What the Rho N-terminal domain site asks of a nanobody

A binder for this site faces a mixed surface. Greasy side chains line a helical groove and would rather be covered than left in water. Acidic and basic side chains stand around them and need partners of opposite charge or a hydrogen bond. Close by, a strand offers its backbone for pairing. One small protein has to answer all three demands at once.

The target is a Rho termination factor N-terminal domain-containing protein, known from a marine sediment metagenome. The binder is a nanobody, a single antibody domain that makes most of its contacts through three loops, CDR1 to CDR3. Its residues are numbered sequentially along the chain, not by an antibody scheme.

Every structure and every outcome here is a prediction model's opinion of the interface, not a laboratory measurement.

Target sequence: MELKATNREILDLGEGIGEFLEIEDLDVFFSWRLSSIAVVAEPKLKAFNETKRKLDAGYSEDNKDSKGKVVGQKVPPDKVNEWLEKTEVLLEAGVTFDNIGSIKLSELRKMSEEEGIPLSGKIIHLIRVVVVEDVDPVGGKEKKKPEEEKSRSARRTKAKEEKEE
Starting nanobody: QVQLAETGGGLVQPGGARTLSCAASESLLNFITVGWYRQAPGKPRELVAEITQFGFKDYGDSLKGRFTISRDNAANTVNLQMNNLAPEDTALYYCNADNIYSLEGIQYWGQGTQVTVSS

Predicted complex (target, then binder):
Amino acid sequence: MELKATNREILDLGEGIGEFLEIEDLDVFFSWRLSSIAVVAEPKLKAFNETKRKLDAGYSEDNKDSKGKVVGQKVPPDKVNEWLEKTEVLLEAGVTFDNIGSIKLSELRKMSEEEGIPLSGKIIHLIRVVVVEDVDPVGGKEKKKPEEEKSRSARRTKAKEEKEE
Amino acid sequence: QVQLAETGGGLVQPGGARTLSCAASESLLNFITVGWYRQAPGKPRELVAEITQFGFKDYGDSLKGRFTISRDNAANTVNLQMNNLAPEDTALYYCNADNIYSLEGIQYWGQGTQVTVSS
């Protein structure tokens, strides 16, 4: 599919695919699809990482322990707000894909409900950018007044069964 | 504070093998990259291997094929399998992680573990 995403969403996707592929007994062809999505997305992650490393180099100083040994890099307090603002700009920057794989919500539901695959809400959220809502969530709520739940990622769109009048 | 702890160093005969392990105090998937660097006496620190969130691996020049990086996300460890070791591989090996952003730090290093290859 064609996709417009932010760098933040690509980072989330990376974490989510990583966790997803650690699940045992995952169907081998589905694992192939996840890996294929990762292959398409990796150049964007590398570009982000290269740019982020350059950004950090302009703000960072050595972080030393009590013995003077360098144990990392940090941003000095007087620069941290500017660094955070530029980091957020980079995270919000758009990236585009001409052809990246997608995952249907119905597939994820089937894995959880029928195949016993332990999908966490965290994994589903992390990979959200490639999730296509091809069905509405099926809820087993007691029949009372409809409760409105409005979200960009979840919406009930099916018509209710018509009452006889 | 993120902590990285290396294990597995020591004395190895030429042609031998060794696996280094780095344990992280939080999920490795929180970092854009995790990996290994090394520093021989009198030389600059150089990349040995790193792995991204998507699981893609990069190696230092001429190390691919002899060295293999892997990540165990459940154990929060990144491992370096080193094969066919030579005296030129003698160095202090450091675990490294790059953070996206954190008020505590943007890059983390372990204390290092010494690998010494001698006959």

In the starting model, the binder's F54 (CDR2) fills the target's groove, touching I10, L13, G14, I17, A38, A41, E42 and L45. The binder's E50 and D98 form salt bridges with the target's R53, and its D58 pairs with K46. In CDR3, I106 and Q107 pair backbone to backbone with the target's Q73. Each variant below changes two binder residues in the current lead, which at first is this starting design.

Q: Tell me whether T52F with Y101F affects how the binder binds the target. T52 (CDR2) hydrogen-bonds to the target's E42; Y101 (CDR3) packs against T87 and L91 and hydrogen-bonds to E88.

A: It doesn't appear to; predicted binding is about level, and the lead stays as it was. F52 only grazes K46 and N49, while F101 keeps L91 alone. Both substitutions remove a hydroxyl and its hydrogen bond, yet the model registers little cost, and the contacts don't say why.

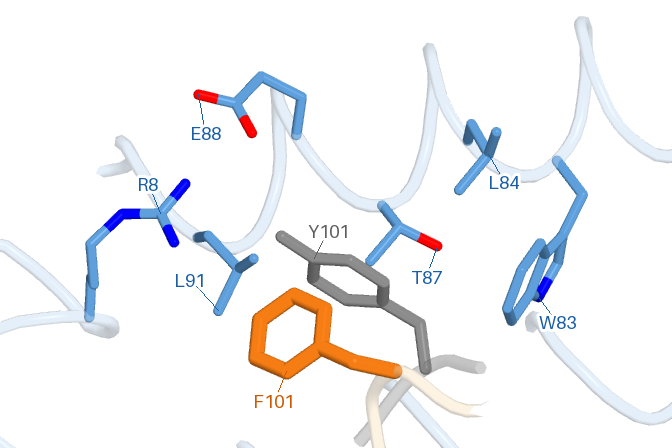
Close-up of Y101F with the target's R8, W83, L84, T87, E88 and L91; the old side chain is gray, the new one orange and the target's residues blue. Throughout, dashed lines are the polar contacts of just the one model drawn; the text goes by what most predictions agree on, which may be fewer bonds.

Q: Can you tell me whether F54N with I106G improves or worsens binding to the target? F54 fills the helical groove, and I106 (CDR3) packs on the target's D56, S60, Q73, V75 and W83.

A: Worsens it, by a large margin in the prediction, so the lead is unchanged. The model no longer settles on a trustworthy arrangement, so there are no new contacts to read. A likely reason is that both substitutions strip apolar surface from the interface, though the pair can't be split.

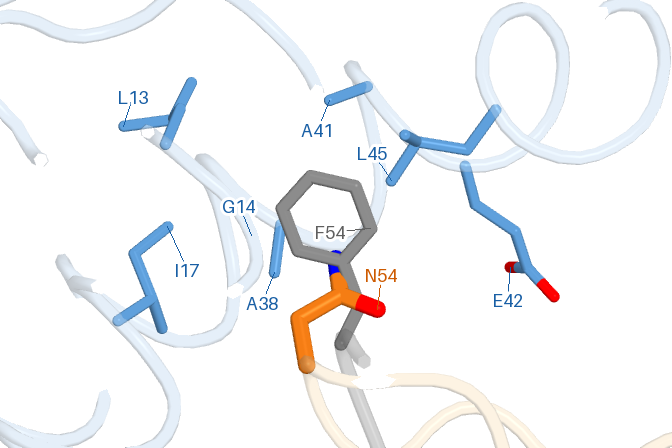
Close-up of F54N with the target's L13, G14, I17, A38, A41, E42 and L45.

Q: What consequence does Q53L with I100V have for the binding of the binder to the target? Q53 (CDR2) rests on the target's G14. I100 (CDR3) packs on L11 and L91, and its backbone hydrogen-bonds to K52.

A: Binding becomes much stronger, as predicted, and both substitutions carry forward into a new lead. L53 now reaches L11 as well as G14. V100 keeps L11, L91 and the backbone bond, and adds F48. Putting an apolar side chain beside leucine probably suits the site better than glutamine's polar one, but the two changes came together.

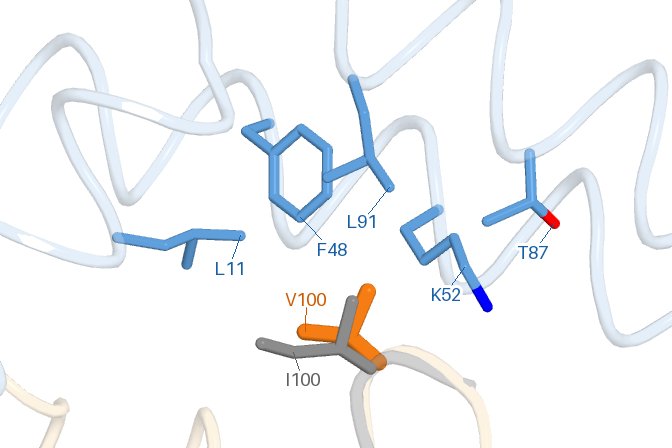
Close-up of I100V with the target's L11, F48, K52, T87 and L91.

Q: Would T52N with I106Y hurt how this binder sticks to the target? T52 hydrogen-bonds to the target's E42. I106 packs on D56, Q73, V75 and W83, and pairs with Q73 through its backbone.

A: No, it should help, actually; predicted binding improves plainly, and both substitutions join the lead. N52 keeps the bond to E42 and also touches L45. Y106 keeps the Q73 pairing, packs on D56, Q73, K74 and V75, and hydrogen-bonds to S60 and to the backbone of D56. Tyrosine can bring both an aromatic ring and a hydroxyl to this mixed patch, which may be part of the gain.

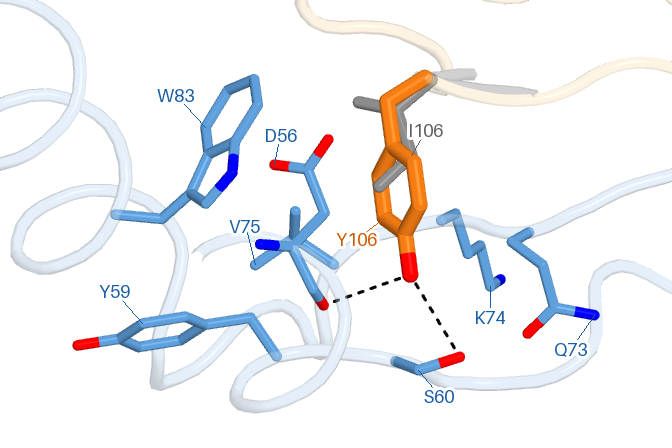
Close-up of I106Y with the target's D56, Y59, S60, Q73, K74, V75 and W83.

Q: Tell me whether L103R with E104T affects how the binder binds the target. Both sit in CDR3: L103 packs on the target's L84, and E104 lightly contacts K74.

A: It seems to: predicted binding weakens. R103 holds no lasting contact, and T104 makes only slight ones with N63 and K74. F54 also loses I17. Arginine's charge is a poor substitute for leucine against L84, a plausible reason, though E104T may contribute. The lead stands.

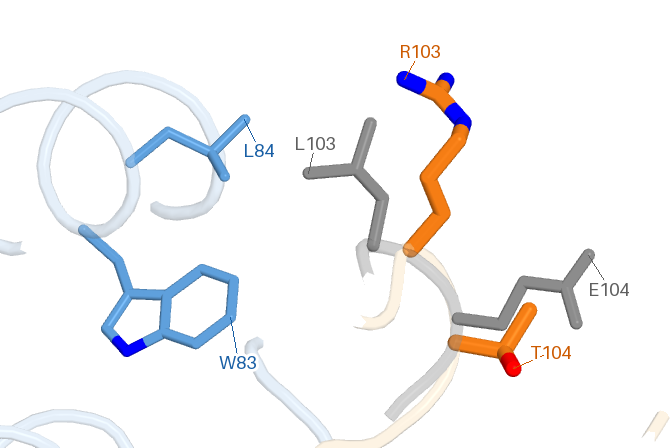
Close-up of L103R and E104T with the target's W83 and L84.

Q: Can you tell me whether T33M with Y106R improves or worsens binding to the target? T33 (CDR1) hydrogen-bonds to the target's R53; Y106 has the S60, D56 and Q73 contacts just described.

A: Worsens it, and the predicted drop is large; neither substitution is kept. The model offers no reliable placement, so the new side chains can't be interpreted. Methionine lacks the hydroxyl that T33 has, which may matter at R53, but the loss can't be assigned to either position.

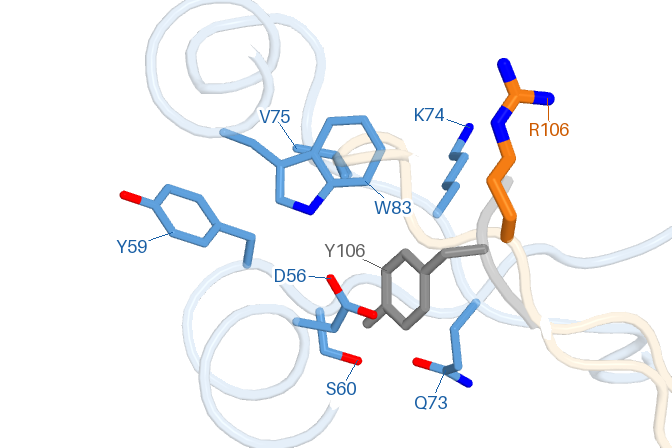
Close-up of Y106R, with the variant laid onto the earlier design's pose, and the target's D56, Y59, S60, Q73, K74, V75 and W83.

Q: What consequence does Y106P with Q107N have for the binding of the binder to the target? Y106 makes its side-chain hydrogen bonds to S60 and the D56 backbone, and Q107 (CDR3) pairs with and packs on Q73.

A: Next to none; binding is predicted to be about unchanged, and the lead remains. P106 still packs on D56, Q73 and K74, and gains W83, but its hydrogen bonds are gone. N107 keeps the backbone pairing and adds a side-chain bond to the backbone of Q73. That new bond may offset some of the loss, so tyrosine's hydrogen bonds look useful rather than indispensable.

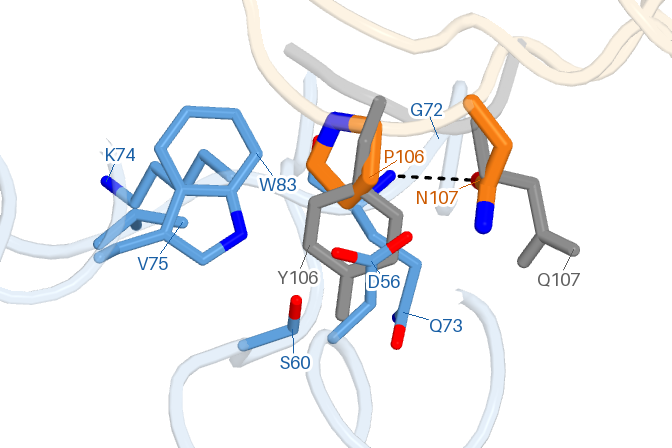
Close-up of Y106P and Q107N with the target's D56, S60, G72, Q73, K74, V75 and W83.

Q: Would D58N with G105N hurt how this binder sticks to the target? D58 (CDR2) forms a salt bridge with the target's K46, while G105 (CDR3) lightly meets Q73 and K74.

A: No, likely no real effect; the prediction is about even and the lead is kept. N58 has no lasting contact, and N105 adds only a light touch on N63. The neighboring E104 gains a backbone pairing with V75, which may compensate for the missing salt bridge.

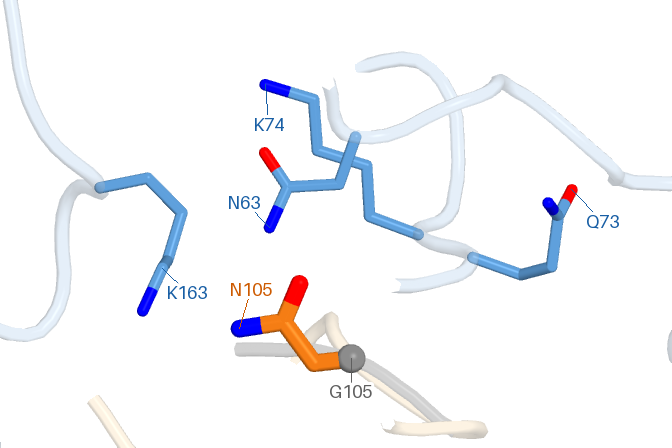
Close-up of G105N with the target's N63, Q73, K74 and K163.

Q: Tell me whether F54L with N99R affects how the binder binds the target. F54 still fills the groove from I10 to L45, and N99 (CDR3) just meets the target's K52.

A: It doesn't appear to; predicted binding is about the same, and the lead doesn't change. L54 keeps G14, A38, A41, E42 and L45 but gives up I10, L13 and I17. R99 finds no steady partner. Leucine is probably still apolar and large enough to occupy much of the groove.

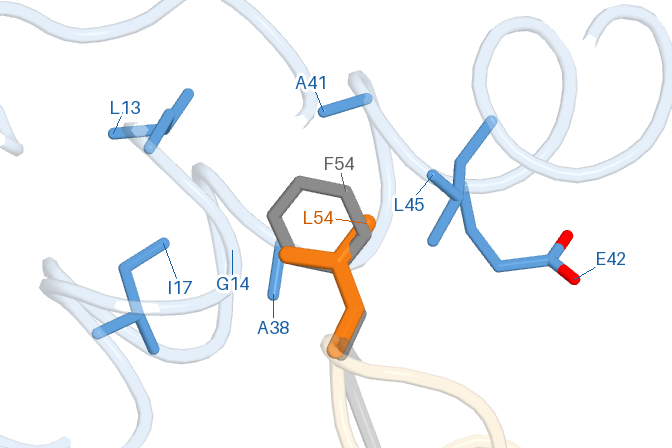
Close-up of F54L with the target's L13, G14, I17, A38, A41, E42 and L45.

Q: Can you tell me whether E50W with V100M improves or worsens binding to the target? E50 (CDR2) forms a salt bridge with the target's R53, and V100 packs on L11, F48 and L91.

A: Worsens it, with a large predicted loss, so the lead is retained. No arrangement comes out clearly enough to show new contacts. Tryptophan has no negative charge to offer R53, a likely contributor, but V100M may share the blame.

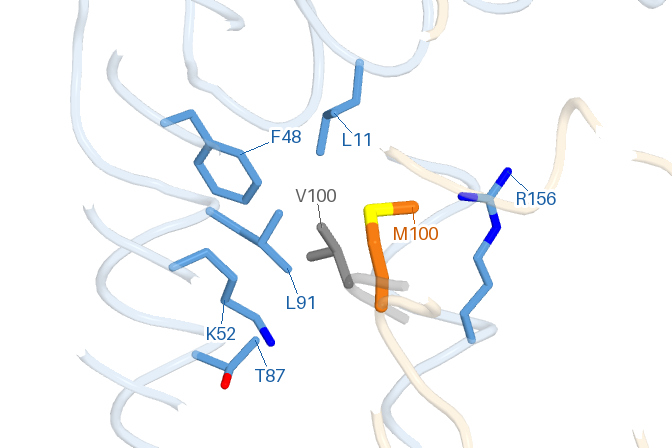
Close-up of V100M with the target's L11, F48, K52, T87, L91 and R156.

Q: What consequence does L29M with G105D have for the binding of the binder to the target? L29 (CDR1) packs on the target's G18 and E19, and G105 again sits lightly by Q73 and K74.

A: Little or none; binding is predicted to hold level, and the lead stays. M29 shifts its contact to E15, and D105 lightly adds N63. E104 again gains the backbone pairing with V75. Methionine, like leucine, is flexible and apolar, which may be why this edge tolerates it.

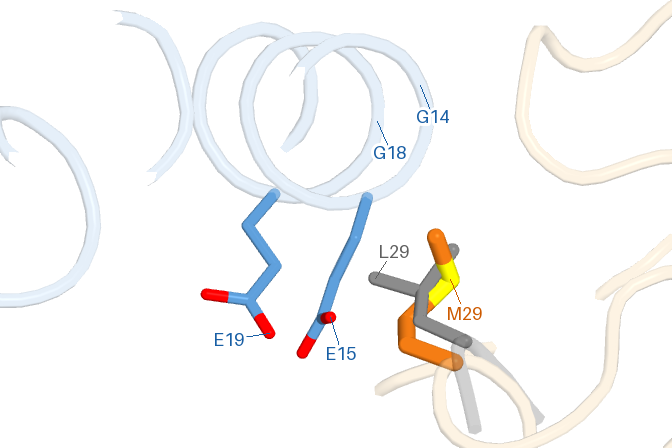
Close-up of L29M with the target's G14, E15, G18 and E19.

Q: Would V100L with Y101K hurt how this binder sticks to the target? V100 packs on L11, F48 and L91, and Y101 packs on L91.

A: Yes, it's predicted to hurt, and the lead is left alone. L100 keeps L11 and F48 but trades L91 for K52. K101 only brushes E15, so L91 loses both partners. Y106 also loses its backbone pairing with Q73. Less apolar cover over L91 is one plausible reason.

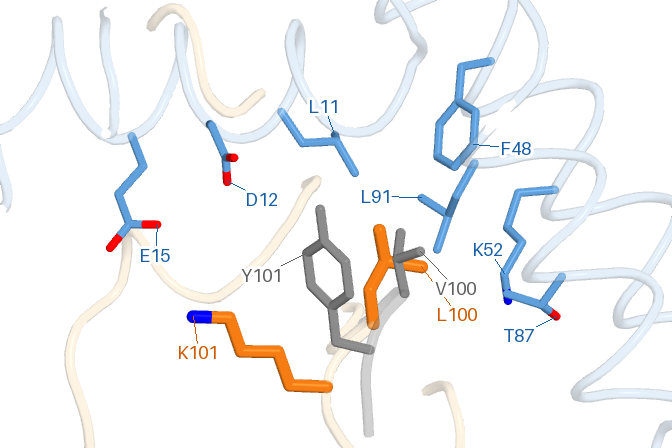
Close-up of V100L and Y101K with the target's L11, D12, E15, F48, K52, T87 and L91.

Q: Tell me whether F54V with Q107L affects how the binder binds the target. F54 fills the groove, and Q107 pairs with and packs on Q73.

A: It seems to: predicted binding weakens greatly, and the lead is not replaced. The model can't place this variant with confidence. Valine is apolar but much smaller than phenylalanine or leucine, so it may underfill the groove; Q107L could also contribute.

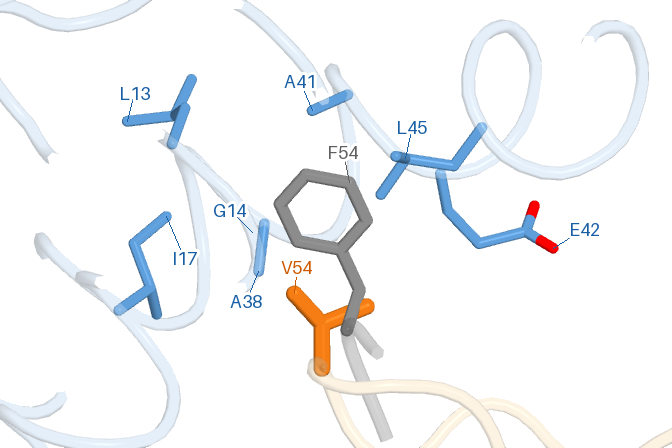
Close-up of F54V with the target's L13, G14, I17, A38, A41, E42 and L45.

Q: Can you tell me whether L53F with S102V improves or worsens binding to the target? L53 packs on L11, G14 and E15, while S102 (CDR3) lightly meets W83.

A: Worsens it, and by a lot in the prediction, so L53 and S102 remain. F53 keeps L11 and G14 and gains L45, and V102 packs on W83. Yet F54 loses I10 and L13, and V100 loses F48. The bulkier ring may crowd its neighbors, though these contacts alone don't fully explain so large a drop.

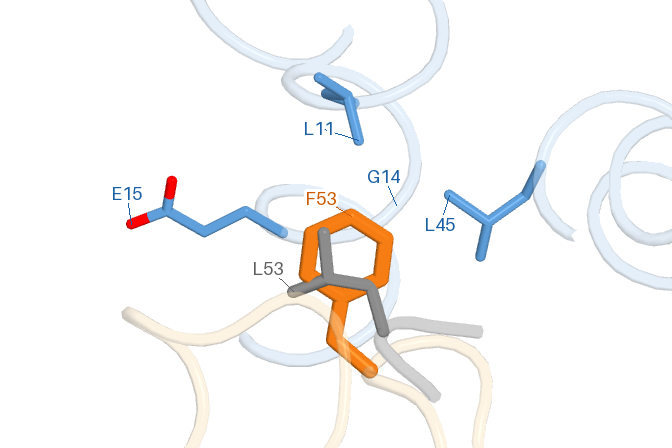
Close-up of L53F with the target's L11, G14, E15 and L45.

Q: What consequence does I32W with N52R have for the binding of the binder to the target? I32 (CDR1) packs on L11, L45, F48 and N49; N52 hydrogen-bonds to E42 and packs on L45.

A: Binding becomes far weaker, as predicted, and the lead holds. There is no dependable model from which to read contacts. Both new side chains are much larger than the ones they replace, so crowding is a reasonable guess, with no way to say which matters more.

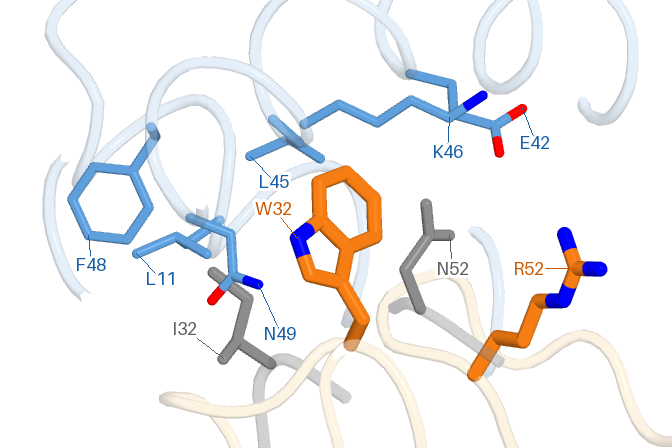
Close-up of I32W and N52R with the target's L11, E42, L45, K46, F48 and N49.

Q: Would T33W with L103I hurt how this binder sticks to the target? T33 hydrogen-bonds to R53, and L103 packs on L84.

A: Yes, it's predicted to hurt badly, and the lead is unchanged. Again the model gives no firm placement. Tryptophan, like methionine earlier, lacks threonine's hydroxyl, and it is far bulkier too. That fits both variants at T33, but each had a second substitution.

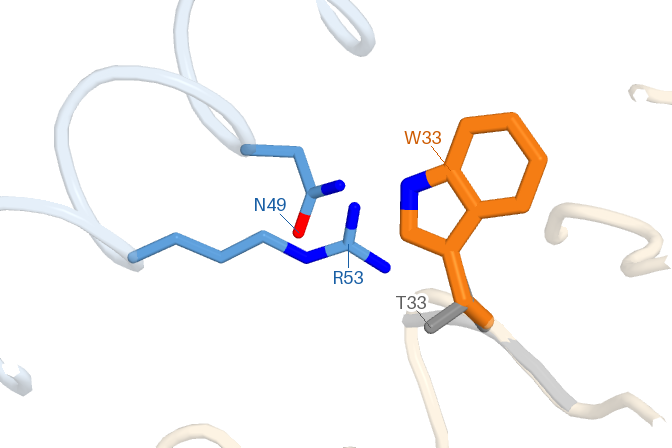
Close-up of T33W with the target's N49 and R53.

Q: Tell me whether Y101K with G105P affects how the binder binds the target. Y101 packs on L91, and G105 lightly meets Q73 and K74.

A: It doesn't appear to; predicted binding is about equal, so the lead keeps Y101 and G105. K101 forms a salt bridge with E15, and P105 packs on K74. The opposite charges at E15 may repay the lost packing on L91.

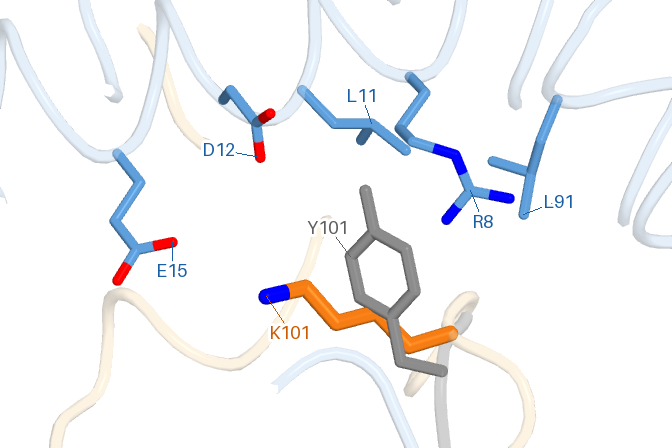
Close-up of Y101K with the target's R8, L11, D12, E15 and L91.

The best design overall is therefore the lead carrying Q53L, I100V, T52N and I106Y, predicted to bind far better than the start.

Final nanobody: QVQLAETGGGLVQPGGARTLSCAASESLLNFITVGWYRQAPGKPRELVAEINLFGFKDYGDSLKGRFTISRDNAANTVNLQMNNLAPEDTALYYCNADNVYSLEGYQYWGQGTQVTVSS

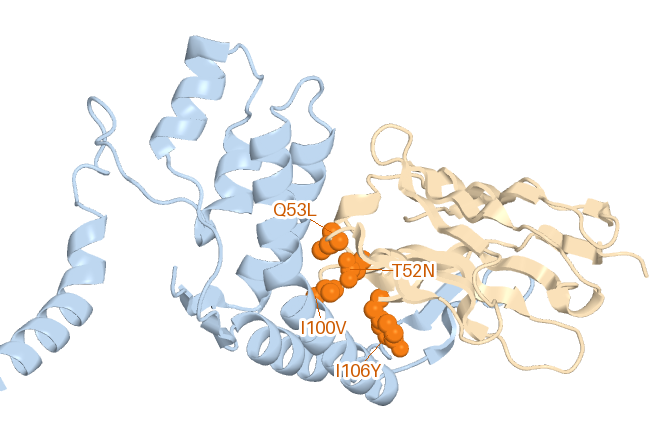
The whole final complex, with the target pale blue, the binder pale orange and the side chains that differ from the start as orange spheres.

What does this target want from a binder? The predictions favor a large apolar side chain at 54 to fill the groove: phenylalanine and leucine hold up, while the variants with asparagine or valine fall far behind. At 53 they favor leucine over glutamine or phenylalanine, and at 100 valine over isoleucine, leucine or methionine, always with a second change alongside. At 52, asparagine reaches both E42 and L45. At 106, tyrosine does best, proline is tolerated, and the variants with glycine or arginine do badly.

Keeping T33 and E50 near R53, I32 over L11 and F48, and L103 on L84 also looks prudent, since every paired variant that alters them loses ground. Positions 29, 58, 101 and 105 seem more forgiving, although lysine at 101 fares worse alongside V100L. What to avoid, on this evidence, is polar or undersized side chains in the groove, arginine against L84, and bulky replacements at 32, 33 and 53. Since substitutions came in pairs, these remain leads to test one at a time, not settled rules.